Mutating a minibinder against a Paenibacillus DUF1273 protein

A tryptophan sits in a loop of the target, a DUF1273 domain-containing protein from Paenibacillus, at a site it shares with several tyrosines, lysines and arginines. Facing it is a helical minibinder of 72 residues. Nothing here comes from measurement: every structure and every effect on binding is computed.

Target sequence: MKSVWVTGYRAHELQIYNDKHQAIPYIKQAIKQHLFSLLDDGLEWIITCGQYGTDLWACEVAYELKVDYPHLQVAIIAAFNDYAADWKEDRKQFLAQMISQADYYTSTSNRAYEGPWQFKARDQLLLRRTDGLLLFYDEEASVASPRYTLQQAKQKQDTTDYPILLISFDTVQSLIEDSHQQID

Starting binder: MKITKDYLEDYADDLTDLAKRGPEPSEAIFERIREVLDQVEDADEEELQEILQEFQEIHKEVIEELEIYYSQ

Co-folded model of the target and the binder:
Amino acid sequence: MKSVWVTGYRAHELQIYNDKHQAIPYIKQAIKQHLFSLLDDGLEWIITCGQYGTDLWACEVAYELKVDYPHLQVAIIAAFNDYAADWKEDRKQFLAQMISQADYYTSTSNRAYEGPWQFKARDQLLLRRTDGLLLFYDEEASVASPRYTLQQAKQKQDTTDYPILLISFDTVQSLIEDSHQQID
Amino acid sequence: MKITKDYLEDYADDLTDLAKRGPEPSEAIFERIREVLDQVEDADEEELQEILQEFQEIHKEVIEELEIYYSQ
Repeated sequence: MKSVWVTGYRAHELQIYNDKHQAIPYIKQAIKQHLFSLLDDGLEWIITCGQYGTDLWACEVAYELKVDYPHLQVAIIAAFNDYAADWKEDRKQFLAQMISQADYYTSTSNRAYEGPWQFKARDQLLLRRTDGLLLFYDEEASVASPRYTLQQAKQKQDTTDYPILLISFDTVQSLIEDSHQQID
Repeated sequence: MKITKDYLEDYADDLTDLAKRGPEPSEAIFERIREVLDQVEDADEEELQEILQEFQEIHKEVIEELEIYYSQ
């Protein structure tokens, strides 16, 4: 697969309220393990939607990986212009740092927020233009916002070979437990 | 972890963004988010927990509307 759409839980859905939360490194490690496997199979592009949470953590992982994989490219694809205008200043600054390092940044509708059609159009474009989805979402947990991304990707699987790679809470928890058992 | 005012302010922003993905982010949902957020400024620790519960209820409503919209 040459391109992967990476998205998942927003930070508040994980009860993560700041960038120093102790779970973030393990979430990033789970993303990184999947991206390593995809890089070995010829991955060239990581595409995210720039939402606070999984999307931006995936950007950080990708920029770390570019040190050893300089051909790896990062795109941030928004649904409309200025989508973070109402974000708090520290989150705007974090987003600006992620955008500044991206190889490509755009909005698919190229205008301000008008309605939910802009999100749906962006998501459908990404499903057409990417080779697969890497999604941080646990189907066994309570329903959260990544569920509708999963539903759309599953509909594409009905007609095409579109890989969906899921990161579960069990994956993240296993990484946390492994880090605590290193002493023996 | 303790619920902070900063966390609840971020939650309000994320709920607002999420509601924009729905078919009709009703003025009532945005107004309700704003009204709950206004309670944060002078809230004590017990009140912050109550505000969290209100945001969690709004979040559930937003998710239910999104599921209907995206199932069509």

At the start, the binder's first helix runs past target H12, W87, K88, R91 and F119, and its third helix lies along target V143 to Q152. A script picks the mutations and applies them to the incumbent, the best design so far.

The triple mutation L18->I, R21->F and Y69->H in the binder is predicted to weaken binding greatly. In the incumbent, L18 rests on target S145, R21 pairs with target D123, and Y69 lies against target P116 and K120. The variant cannot be placed reliably on the target, so there are no new contacts to read and no one mutation to blame. The starting design stays.

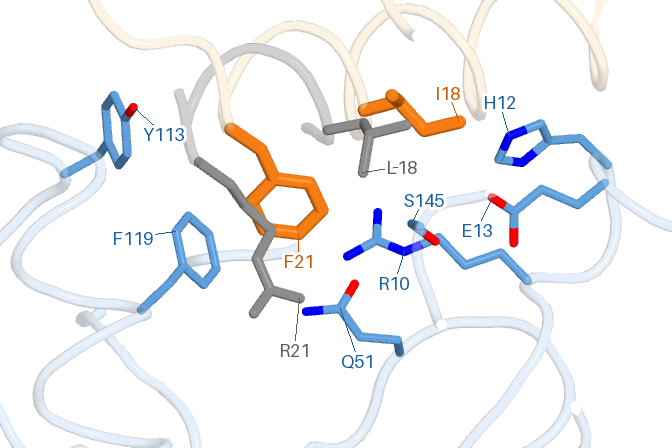
Binder R21->F and L18->I near target R10, F119 and S145, with old side chains gray, new ones orange and target residues blue. The close-ups each come from a single predicted structure, whose polar contacts are dashed; only those that persist from model to model count as bonds in the text.

For the L18->K variant, we'd expect binding to be far weaker than the incumbent's. The first-helix leucine that touches target S145 becomes a cation, and the complex has no dependable arrangement. Target R10 is nearby, so a plausible inference is that this spot suits a nonpolar side chain and resists added positive charge. Leucine is kept.

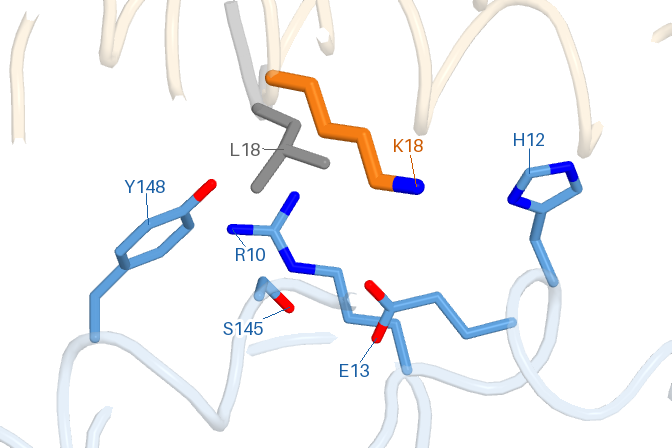
Binder L18->K with target R10, H12, E13, S145 and Y148.

The variant with D17->T, R21->K and L66->I may well bind less tightly than the incumbent, by prediction. Threonine keeps the hydrogen bond to target W87, and isoleucine still meets target Y148. Lysine remains near the like charges of target R10 and R122 but lacks arginine's salt bridge to target D123, perhaps leaving repulsion uncompensated. Binder E67 also stops packing against target R147. The causes cannot be separated, and the set is dropped.

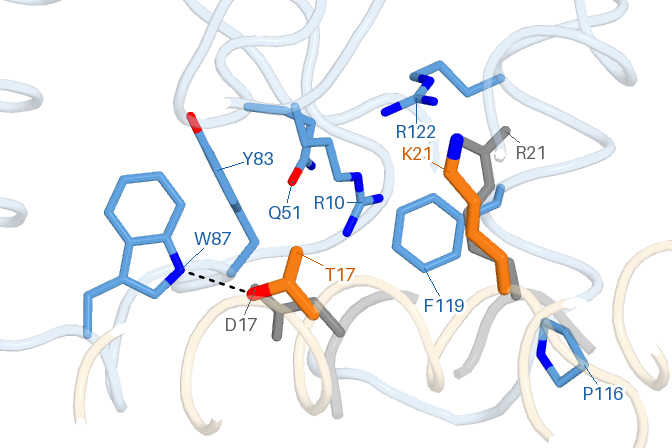
Binder R21->K and D17->T with target R10, W87, F119 and R122.

The combination L18->H, P25->V and Y70->W in the binder is predicted to weaken binding. Beforehand, L18 touches target S145, loop residue P25 grazes target Y113, and Y70 on the third helix sits among target K120, Y148 and Q152. Afterwards the binder's placement is too uncertain for contacts to explain the loss. None of these is retained.

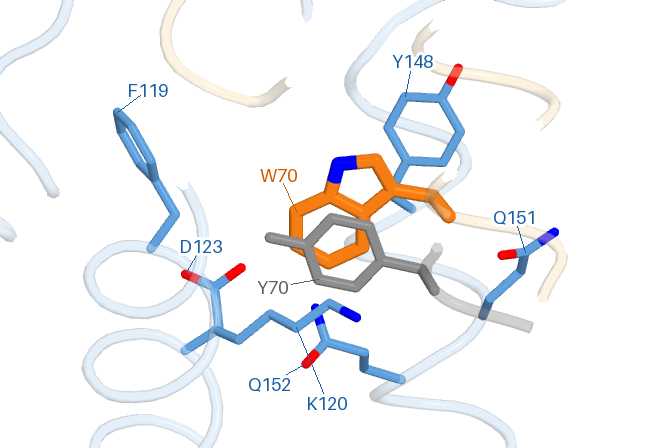
Binder Y70->W with target K120, Y148, Q151 and Q152.

With D17->S, L18->R and I63->L, we'd expect much weaker binding than the incumbent's. The original residues contact target W87 and the V143 to S145 stretch, while the variant yields no trustworthy complex. A cation at binder position 18 recalls the lysine result and makes arginine the natural suspect, though it is not isolated here. The incumbent is unchanged.

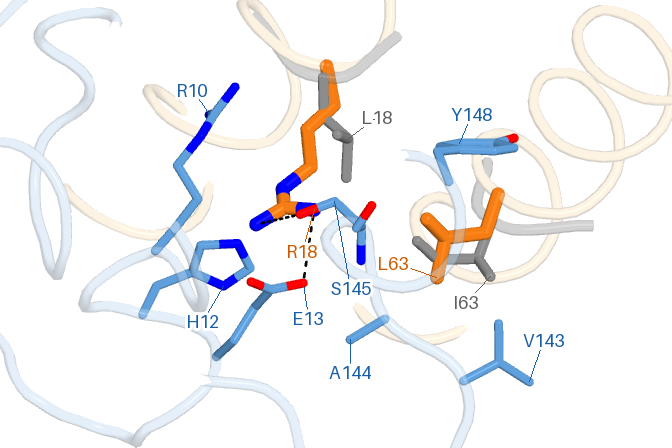
Binder I63->L and L18->R with target R10, A144, S145 and Y148.

Taken alone, the I63->L variant may well bind more tightly than the incumbent, according to the model. On the third helix, isoleucine lies across target V143, A144 and S145. Leucine packs against target A144 and gains a backbone hydrogen bond with target Y148. Binder E67 also hydrogen bonds to that tyrosine, giving up its packing against target R147. Moving the side-chain branch outward may let the helix settle differently. The mutation is carried forward, and suspicion for the preceding loss falls on its companions.

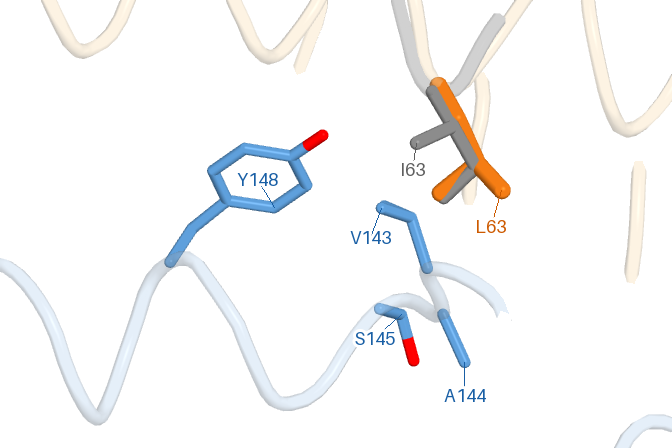
Binder I63->L with target V143, A144, S145 and Y148.

The charge-preserving mutation K20->R in the binder is predicted to weaken binding. Late in the first helix, arginine keeps lysine's packing against target Y113 and F119 and the backbone hydrogen bond with Y113, and adds a salt bridge to target D86. Elsewhere, binder E9 loses its salt bridge to target K88. That exchange does not clearly explain the decline. Lysine stays in the incumbent.

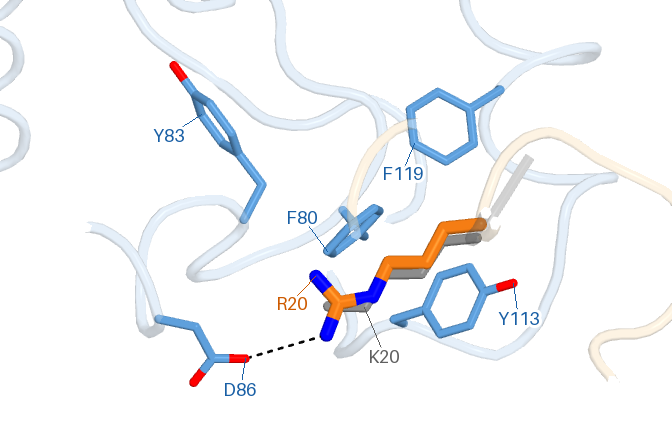
Binder K20->R with target F80, D86, Y113 and F119.

For the M1->Q and H59->Y variant, we'd expect binding to be far stronger than the incumbent's. H59, on the third helix, only brushes target H12 and E13, whereas tyrosine packs against both and hydrogen bonds to E13. At the binder's N terminus, glutamine turns a faint contact with target Y17 into packing, and binder E9 now leans on target K88. Tyrosine's longer reach and hydroxyl offer an attractive explanation, but the gain belongs to the pair. Both are kept.

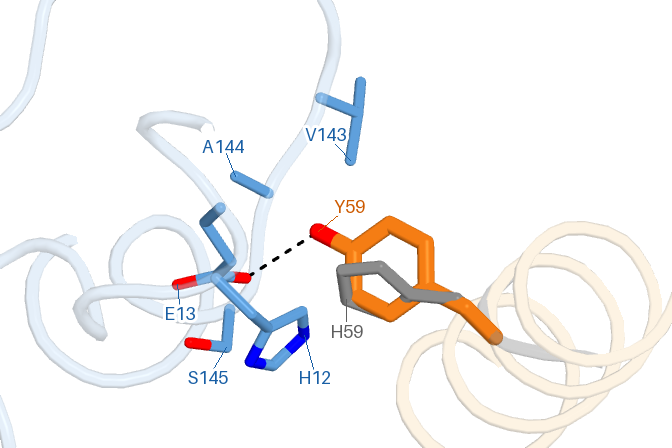
Binder H59->Y with target H12, E13 and V143 to S145.

Taken together, D10->G, E24->D and S26->P may well tighten predicted binding. On the first helix, D10 forms salt bridges with target K88 and R91 but also sits near the like charge of target D90. Glycine trades all of this for a backbone hydrogen bond with target R91, and binder D14 gains a hydrogen bond to the backbone of target H12. Removing a side chain may allow a closer fit, although binder E9 loses a salt bridge to target K88 and binder D6 nears target D90. Neither D24 in the binder's loop nor P26 in its second helix holds a steady target contact. All three enter the incumbent.

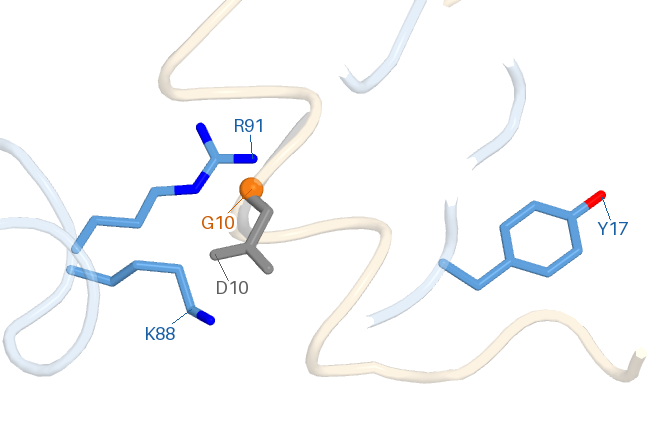
Binder D10->G with target Y17, K88 and R91.

The charge-removing mutation R21->M in the binder leaves predicted binding about as it is. Methionine still lies against target F119, but loses both the salt bridge to target D123 and the repulsion from target R10. These effects may roughly cancel. Arginine is retained.

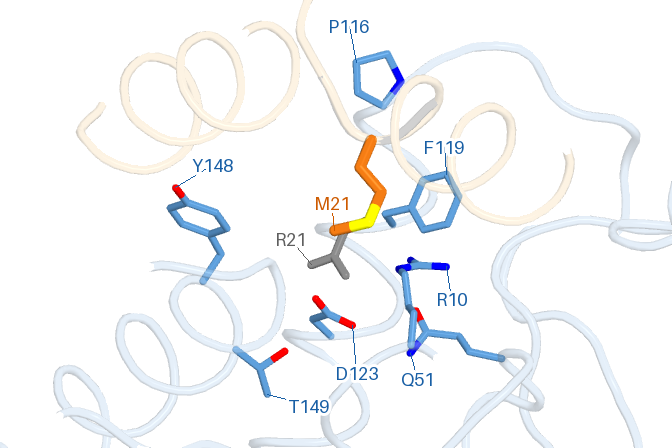
Binder R21->M with target R10, F119 and D123.

For the Q1->V, D14->Y and K20->F variant, we'd expect much weaker binding than the incumbent's. Before the change, Q1 touches target Y17, K20 lies against target Y113 and F119, and D14 links the first helix to target H12 by hydrogen bonding and to target R91 by a salt bridge. No reliable complex emerges afterwards. Replacing so well connected a carboxylate with a bulky ring seems costly, though the other mutations may contribute. The variant is discarded.

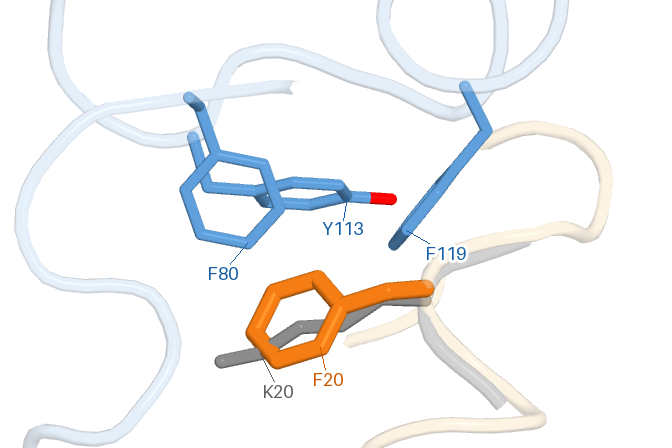
Binder K20->F with target F80, Y113 and F119.

As modelled, the K2->F, Y7->F and P23->F variant may well bind as tightly as the incumbent. F7 on the first helix keeps tyrosine's contacts with target I16 and Y17 and adds target Q15. In the binder's loops, F2 loses a glancing contact with target Y17, and F23 only skims target Y113 and P116. Binder D24 gains packing against target P116, while binder R21 loses its bridge to target D123. The added rings bring no net benefit and are not adopted.

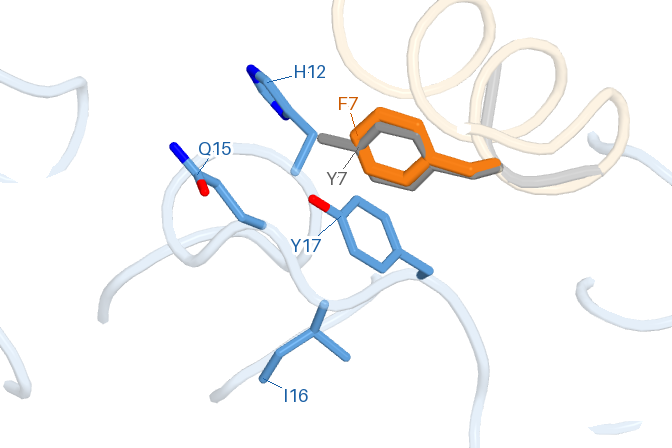
Binder Y7->F with target H12, Q15, I16 and Y17.

The neighbouring mutations K20->R and R21->M in the binder leave computed binding essentially unchanged. R20 adds target F80 to lysine's aromatic partners, Y113 and F119. M21 stays against target F119 without arginine's charge interactions, and binder I3 reaches target Y17. More packing does not translate into a gain here, and the incumbent stands.

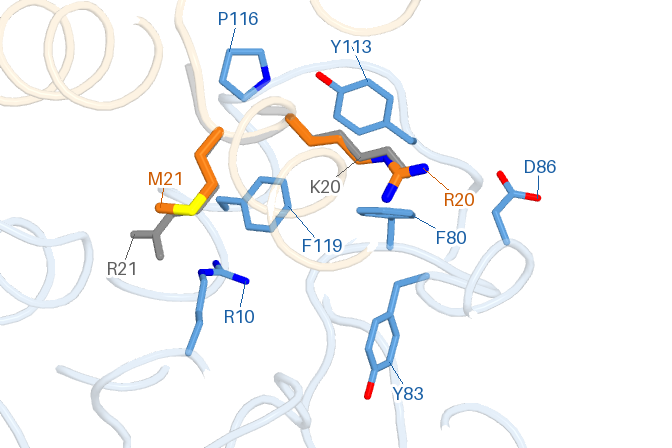
Binder K20->R and R21->M with target R10, F80, Y113 and F119.

With E9->M, L66->R and E67->D, we'd expect binding to be weaker than the incumbent's. M9 still touches target K88, and R66 still touches target Y148. D67 keeps the salt bridge to target R147 but loses glutamate's hydrogen bond to target Y148, presumably for lack of reach. Binder L63 gains packing against target Y148, while binder D17 loses it against target W87. The shorter acid, or the new cation near target R147, could be responsible. All three are dropped.

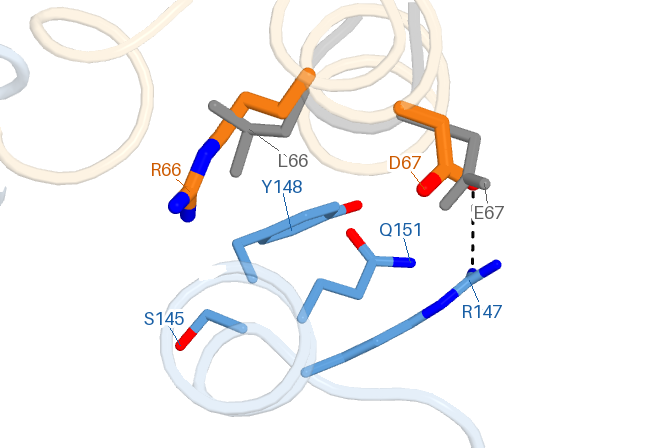
Binder E67->D and L66->R with target S145, R147, Y148 and Q151.

As a group, D6->S, Y7->G, K20->R and P23->F may well give tighter predicted binding than the incumbent's. S6 replaces a salt bridge to target K88 with a hydrogen bond and escapes the like charge of target D90. G7 gives up most of tyrosine's contact with target I16 and Y17, but binder I3 and Y11 now pack against Y17. R20 adds contact with target F80 and a salt bridge to target D86. F23, like the proline, hardly meets the target, though binder D24 settles against target P116.

There are losses too: binder Q1 leaves target Y17, binder R21 loses its bridge to target D123, and binder L63 loses its backbone hydrogen bond with target Y148. Since K20->R alone was unfavorable on an earlier incumbent, the gain probably depends on its companions or on the changed background. All four are carried forward.

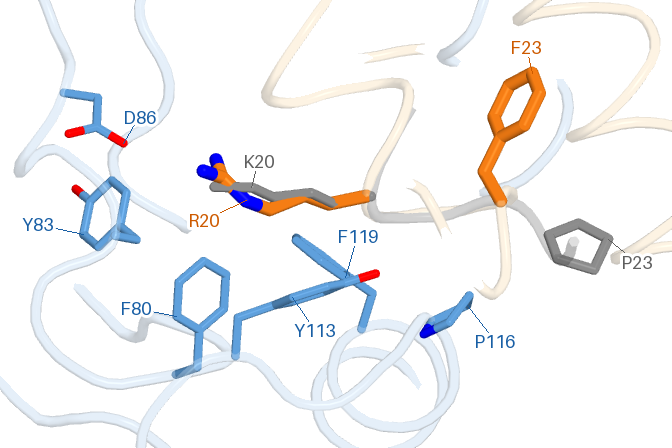
Binder K20->R and P23->F with target F80, D86, Y113, P116 and F119.

The quadruple mutation G10->Y, R21->H, D24->L and L66->A in the binder is predicted to weaken binding sharply. Y10 lies against target K88, D90 and R91 and hydrogen bonds to D90, but glycine's backbone bond with R91 is gone. H21, L24 and A66 still touch target F119, P116 and Y148, respectively. Despite some new contacts elsewhere, binder S6 and Y70 lose hydrogen bonds with target K88 and Q151, and binder L52 leaves target Y17. Bulk at position 10 may shift the binder, and alanine may cover target Y148 poorly. The incumbent stays.

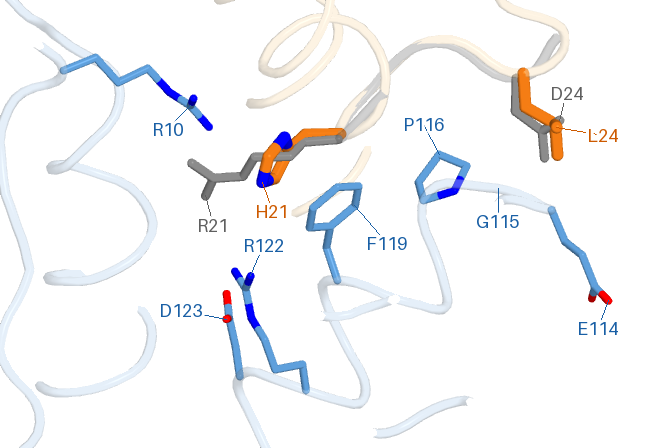
Binder R21->H and D24->L with target R10, P116, F119 and D123.

For the Y11->Q variant, we'd expect binding on par with the incumbent's. On the first helix, tyrosine touches target H12 and Y17, while glutamine keeps only H12. This suggests that the ring's contact with target Y17 is dispensable. Tyrosine is retained.

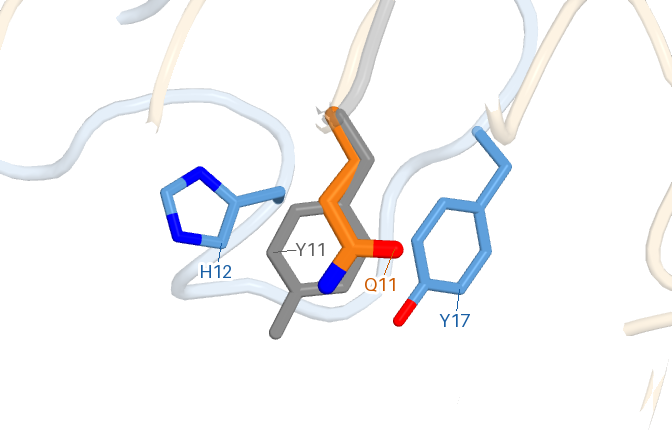
Binder Y11->Q with target H12 and Y17.

The best design overall is the incumbent completed by D6->S, Y7->G, K20->R and P23->F. It also carries M1->Q, D10->G, E24->D, S26->P, H59->Y and I63->L. Its interface is modelled with confidence, and its predicted binding is far better than the starting design's.

Final binder: QKITKSGLEGYADDLTDLARRGFDPPEAIFERIREVLDQVEDADEEELQEILQEFQEIYKEVLEELEIYYSQ

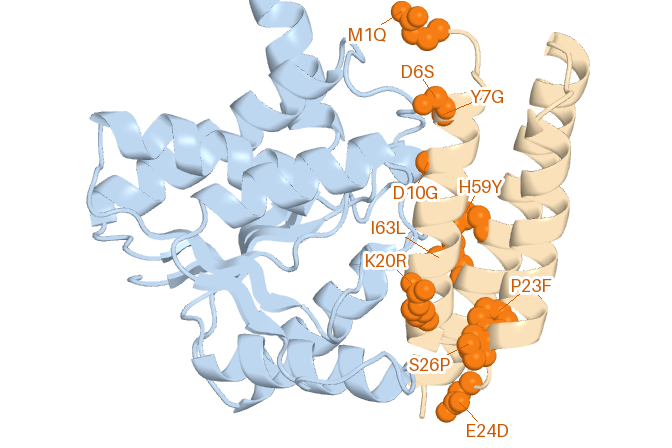
The whole final complex, with the target pale blue, the binder pale orange and side chains that differ from the start as orange spheres.

Along the binder's first helix, the predictions favor acids where they meet the target's basic residues: D14 for target H12 and R91, and D17 for target R10 and W87. Small, uncharged residues at binder positions 6 and 10 appear to suit the mixed charges of target K88, D90 and R91, although both arrived in groups. Position 20 takes a long cation against target Y113 and F119, with arginine's merit depending on context. Position 21 packs against target F119 and does about as well with methionine as with arginine. Leucine is the safest choice at position 18, since every variant replacing it fares worse, though only lysine is tested alone.

Along the third helix, the predictions favor tyrosine at 59 for target H12 and E13, leucine at 63 for target A144 and S145, and glutamate at 67 to reach both target R147 and Y148. Binder L66 and Y70 cover target Y148, and binder Y69 covers target P116 and K120. The clearest thing to avoid is positive charge at binder position 18. On the weaker evidence of grouped mutations, the predictions also disfavor bulky rings at 10 and 14, replacing the leucine at 66, and shortening the acid at 67.